# Reshaping a minibinder for a Rhodomicrobium response regulator

A phenylalanine sits on a strand of the target, offering an aromatic ring amid charged neighbours. The target is a response regulator transcription factor from Rhodomicrobium, and the binder is a helical minibinder of 80 residues. All structures and binding effects here are a model's predictions, presumably sensible but never measured.

Target sequence: MRLLVLDAPSSQRTPWISALKTDGFNFDRFNHLSDGKEAVAQMAYQMMLVDSRLPGGDAVGWLRDQRSVGVTTPFVLVTPAHDLEKRIRAFEYGADDCVIDTIDARELVAKVRAILRRAPMLKPGIVDAGNLRFDIEAREVSCASAMLALPRRELDILEHLMASFNRTVRRNFLETAAYGTFGEVCPNTIEVRMSRLRRALQQAGADVEIRTIRGVGYRLQPISSEQP

Starting design: SREYLRHNRQYYLNVRLRLQNSEGLSAEQVYRRGMRSLRVLRHMVEQQAEDMSPEDLRESRRFVRLLDRFIRRLYRQMRQ

That phenylalanine is target F30. Binder helix 2 lies across it and the nearby acids D28, D35 and E38, while helix 1 covers target R2, Q42 and M43. Each variant makes replacements in the current lead, initially the starting design, and is compared with it.

## R6I+M44H

R6I+M44H is evaluated for its effect on binding, and the prediction is strongly unfavorable. Binder R6, on helix 1, has no lasting target contact, whereas M44, on helix 2, rests against target D28 and F30. The variant cannot be placed reliably on the target. Trading flexible methionine for a polar ring is the likelier cause, though the pair does not separate the two replacements.

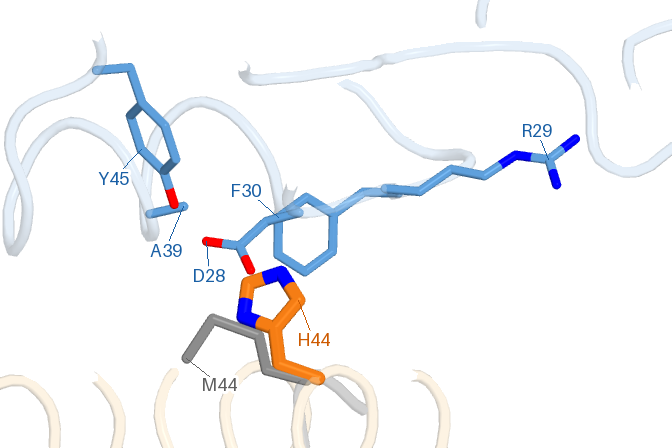
M44H overlaid on the earlier pose near target D28, R29, F30, A39 and Y45, with the old side chain gray, the new one orange and target residues blue. Throughout, dashed lines are the polar contacts of just the one model drawn; the text goes by what most predictions agree on, which may be fewer bonds.

## M44Y

Following M44Y, the complex is predicted to be much less stable. Binder position 44 changes alone this time, and again no convincing arrangement emerges. Histidine and tyrosine are both rigid rings with polar atoms, which suggests that the space beside target D28 and F30 suits a slim, pliable, nonpolar chain.

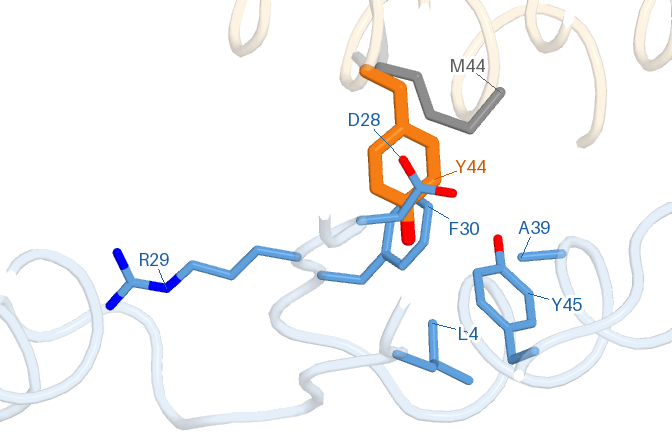
M44Y overlaid on the earlier pose, with target residues including D28, F30 and Y45.

## Q77E

For Q77E, predicted binding is level with the current lead. Binder position 77 lies on helix 3, where neither glutamine nor glutamate keeps hold of the target, so the added charge has no evident partner. Q77 stays.

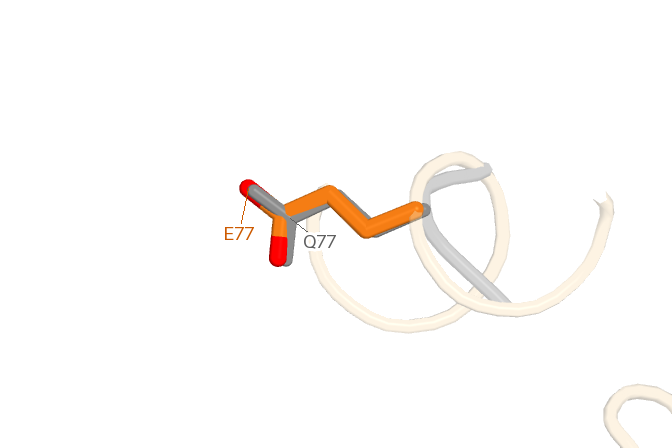
Q77E, with the old binder laid onto the new pose and no target residue near enough to draw.

## Q10Y

Q10Y appears to impair modelled binding severely. Binder Q10, on helix 1, leans on target M43. Tyrosine keeps that contact, reaches target I136 and E159, and hydrogen bonds to R139 and E159. The binder also shifts, bringing its L13 against target H160. Extra contacts need not help: the large ring may win them by drawing the binder out of a better placement.

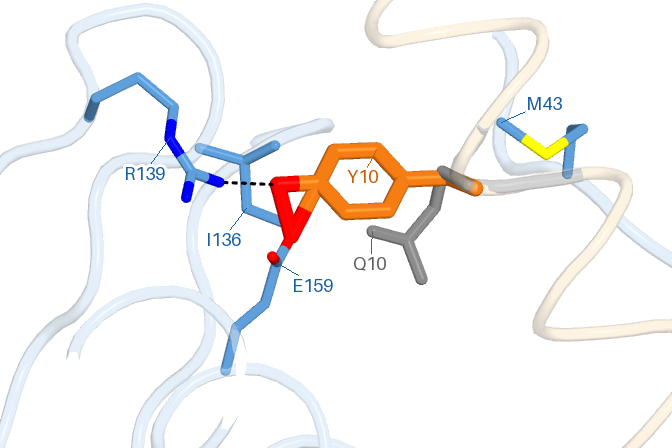
Q10Y with target M43, I136, R139 and E159, the old binder laid onto the new pose.

## R18D+V40I

Here is the call for R18D+V40I: predicted binding is sharply down. Binder R18, on helix 1, forms a salt bridge with target E38 and touches Q42. Binder V40, on helix 2, nestles among target F30, D35 and E38. The variant has no dependable bound structure. Aspartate could repel target E38, and isoleucine could crowd a snug site, so either or both may be responsible. The starting design remains the current lead.

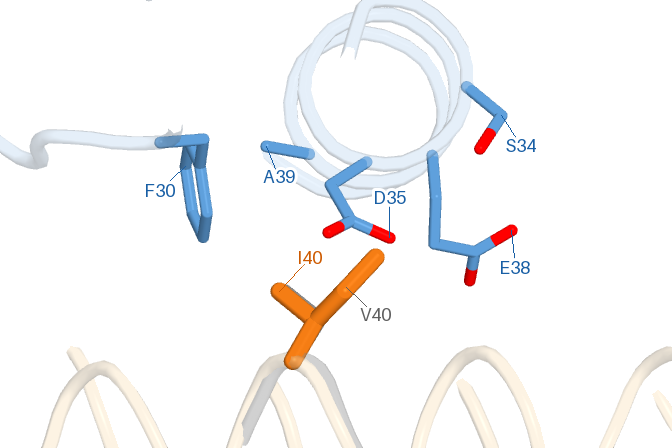
V40I overlaid on the earlier pose among target F30, S34, D35, E38 and A39.

## H7W+S37A

With H7W+S37A, the binder is predicted to hold more tightly than the current lead. On helix 1, binder H7 lies against target R2, D28 and M43 and hydrogen bonds to D28. Tryptophan preserves that bond while spreading over target R2, M43 and now Y45.

On helix 2, alanine gives up the hydrogen bond from binder S37 to target E38 and only brushes that residue. Binder Y11 also loses its bond to E38. A broader ring that still donates a hydrogen bond plausibly outweighs these losses, but neither replacement is tested alone. Both are carried forward.

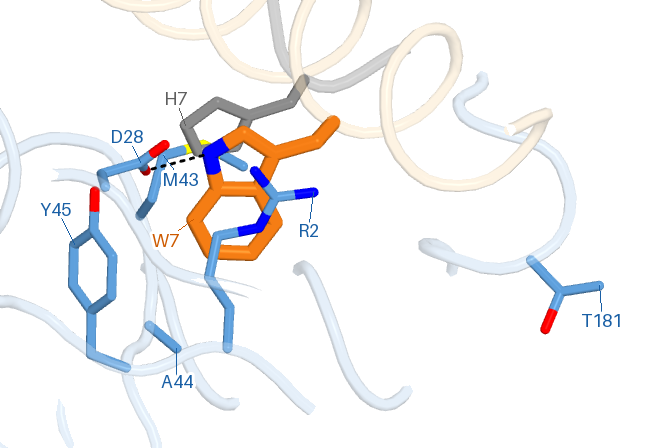
H7W with target R2, D28, M43, A44, Y45 and T181.

## E23P

E23P is assessed for its effect on binding, and the computed verdict is neutral. Binder position 23 is in a loop and has no persistent target contact before or after. The loop seems to accept proline's restricted backbone without benefiting from it, and E23 is retained.

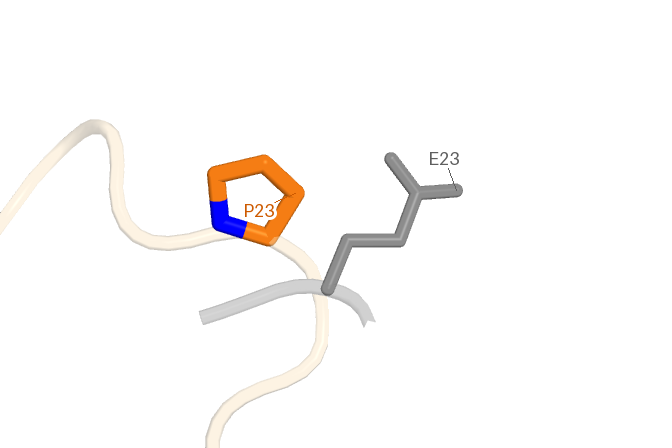
E23P, with no target residue close enough to show.

## R9L+A37R

After R9L+A37R, the modelled complex is far less stable. In the current lead, R9 on helix 1 hydrogen bonds to the backbone of target F182; leucine's side chain cannot, and merely grazes it. Arginine at binder position 37 gains a salt bridge with target E38. The lost bond or the bulk of the new arginine may be the cost, and the salt bridge does not rescue the pair. Neither is kept.

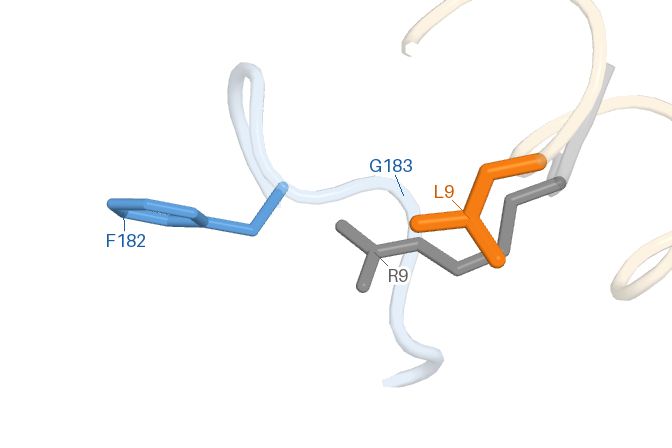
R9L beside target F182 and G183.

## Q47I

For Q47I, the result is a large predicted loss of binding relative to the current lead. Binder Q47, on helix 2, lies along target R29 and hydrogen bonds to its backbone. With isoleucine, the binder finds no trustworthy placement. A hydrocarbon side chain cannot make that bond, which probably helps fasten the helix to the target strand.

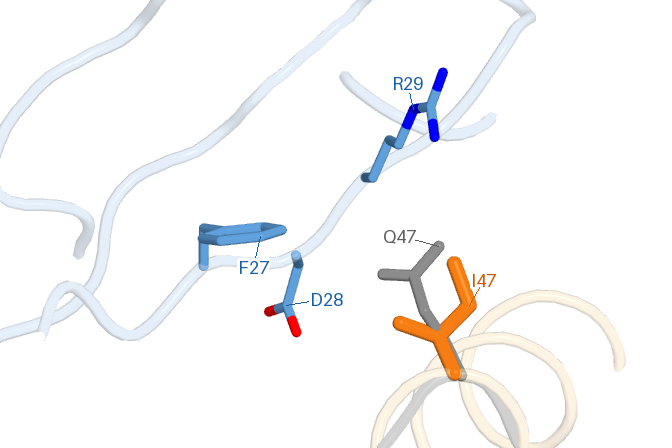
Q47I overlaid on the earlier pose beside target F27, D28 and R29.

## D51S

D51S appears to have little effect on predicted binding. Binder D51, on helix 2, makes a salt bridge with target K21, while serine makes no regular contact. This charge pair seems dispensable, perhaps because water competes well for charges at the rim of an interface. The current lead keeps D51.

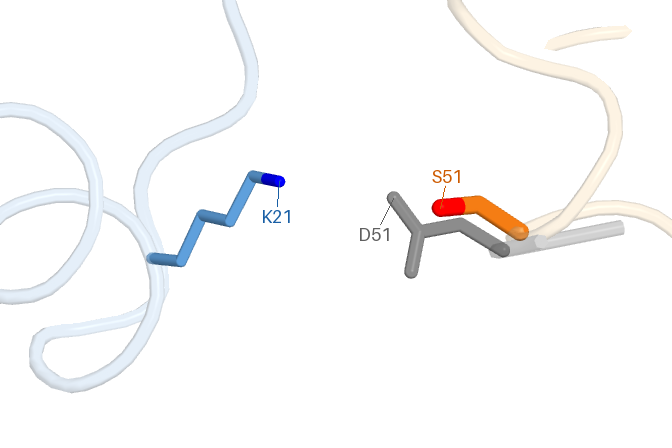
D51S with target K21.

## L17H

The call for L17H is that expected binding is flat. Binder L17, on helix 1, has no consistent partner, and histidine only skims target R171. Elsewhere, binder R9 settles against target F182. These small additions apparently count for little, and the replacement is not adopted.

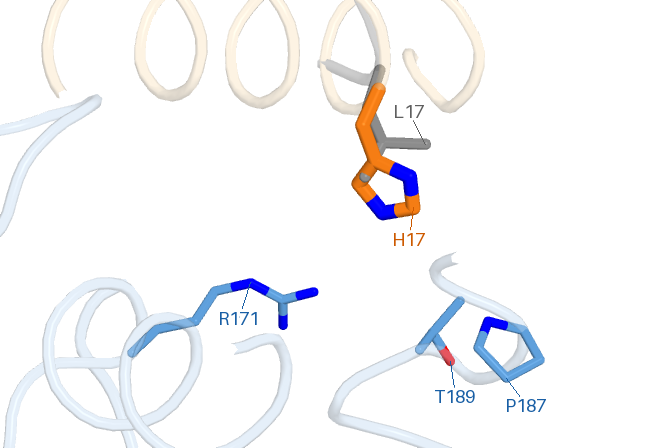
L17H with target R171, P187 and T189.

## Q10L

With Q10L, the binder is predicted to be much looser than the current lead. Leucine keeps glutamine's contact with target M43 and adds I136, and the binder moves. Tyrosine at this position also reaches I136 and shifts the binder, so the shared problem may be a more hydrophobic side chain encouraging a poorer placement. Q10 stays.

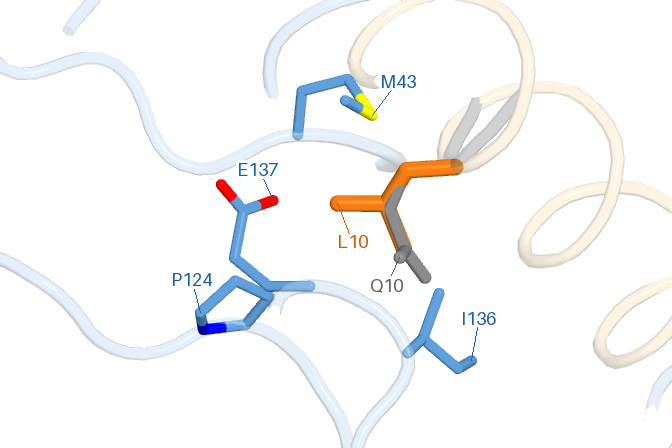
Q10L with target M43, P124, I136 and E137, the old binder laid onto the new pose.

## H43S

H43S is evaluated for binding, and the modelled effect is highly unfavorable. Binder H43, on helix 2, does two jobs: it hydrogen bonds to the backbone of target R29 and presses against F30. The serine variant's position on the target is uncertain. Serine can form hydrogen bonds, but is probably too short to reach the strand or cover the ring.

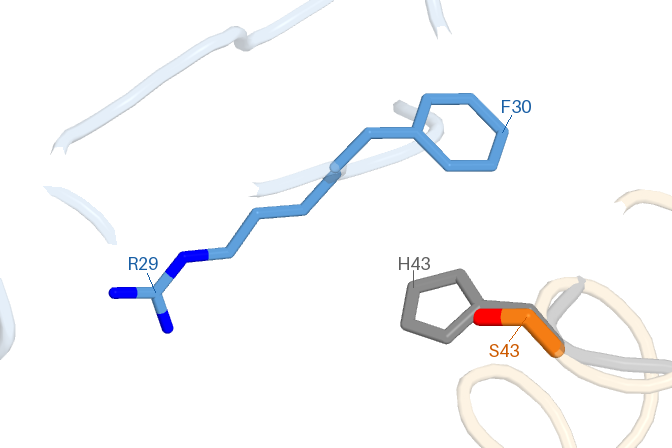
H43S overlaid on the earlier pose beside target R29 and F30.

## Y4N

Following Y4N, the complex is predicted to be more stable. Near the start of helix 1, binder Y4 lies against target R2 and N26 and hydrogen bonds to N26. Asparagine exchanges all of this for a hydrogen bond to target R2. A compact amide may suit this polar corner better than a bulky ring. Y4N joins H7W+S37A in the current lead.

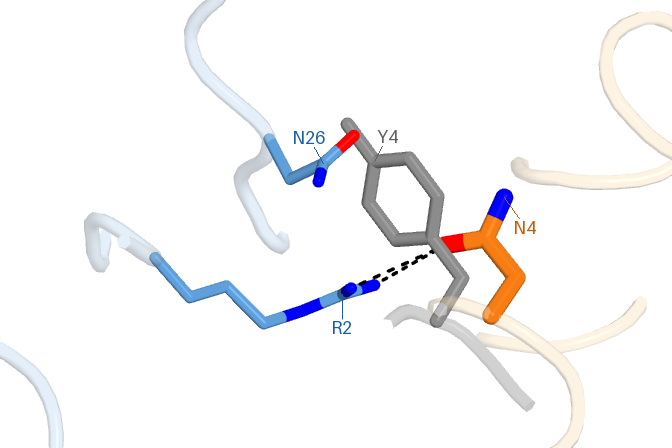
Y4N with target R2 and N26.

## R18Y+R36M

For R18Y+R36M, computed binding falls far below the current lead. By now, binder R18 hydrogen bonds to target Q42 and the backbone of A41, and its salt bridge is with target E175. Binder R36, on helix 2, rests on target E38. The variant yields no reliable complex. Both replacements remove a positive charge beside a target acid, which may explain the loss, though their shares are unknown. Both arginines stay.

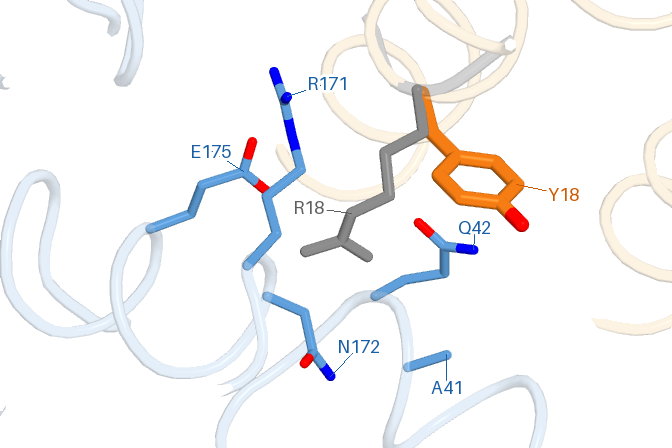
R18Y overlaid on the earlier pose near target A41, Q42, R171, N172 and E175.

## E3D

E3D appears to leave predicted binding about where it is. Binder E3, on helix 1, hydrogen bonds to target N26. The shorter aspartate makes only glancing contact with target R2 and N26, and the binder shifts. That bond seems optional, and movement is evidently not always costly. E3 is retained.

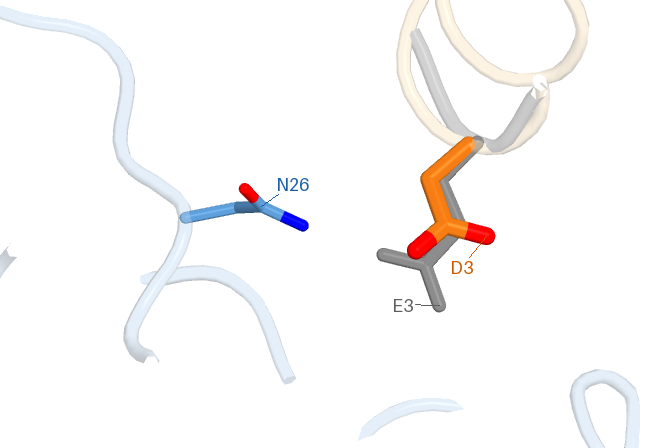
E3D with target N26, the old binder laid onto the new pose.

## Q47I with Y4N in place

Here is the call for Q47I, now made in a binder carrying N4: predicted binding is down. Isoleucine loses both the backbone hydrogen bond and the contact with target R29. Binder R9 gains contact with target F182, and binder E50 forms a salt bridge with target K21, but these do not make up the difference. The result again points to a role for glutamine's amide, and Q47 stays.

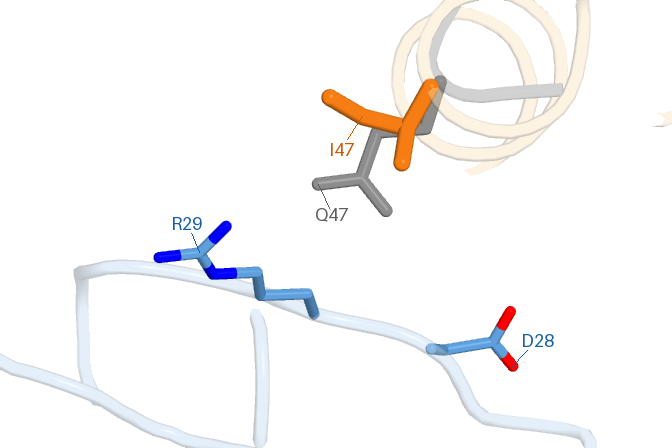
Q47I with target D28 and R29.

## E23Q

With E23Q, predicted binding is on par with the current lead. Neither residue engages the target from this binder loop. As with proline, removing the charge here seems to matter little, and the replacement is not kept.

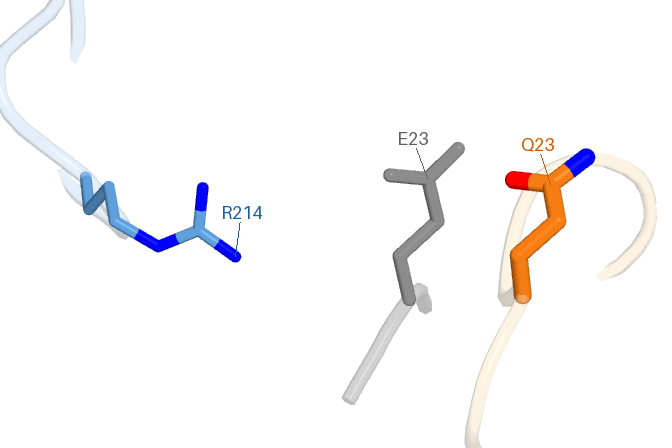
E23Q with target R214.

## The final design and what this target wants

The best design carries Y4N+H7W+S37A. It is predicted to bind far better than the starting design, and its interface is modelled with confidence.

Final sequence: SRENLRWNRQYYLNVRLRLQNSEGLSAEQVYRRGMRALRVLRHMVEQQAEDMSPEDLRESRRFVRLLDRFIRRLYRQMRQ

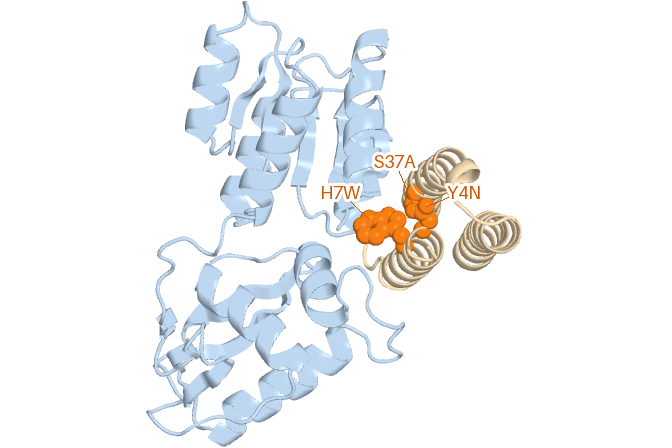
The final complex, with the target pale blue, the binder pale orange and the side chains changed by Y4N+H7W+S37A as orange spheres.

On binder helix 2, the predictions favor close cover of target F30 together with hydrogen bonds to the backbone of target R29. Binder V40 and flexible M44 supply nonpolar surface, Q47 supplies an amide, and H43 contributes both a ring and a bond. Avoid polar rings at 44, serine at 43 and isoleucine at 47.

On helix 1, they favor a small amide at 4 facing target R2, and glutamine over leucine or tyrosine at 10 beside target M43. Tryptophan at 7, which in the final model bonds to target D28 and touches R2, M43, Y45 and T181, is favored together with alanine at 37. Binder R18 is worth keeping near target Q42 and E175, although that evidence comes only from paired replacements, as it does for binder R9, R36 and V40.

The replacements tried at binder positions 3, 17, 23, 51 and 77 make little predicted difference. Overall, the predictions favor preserving the fit and hydrogen bonds along the target's strand over collecting extra contacts elsewhere.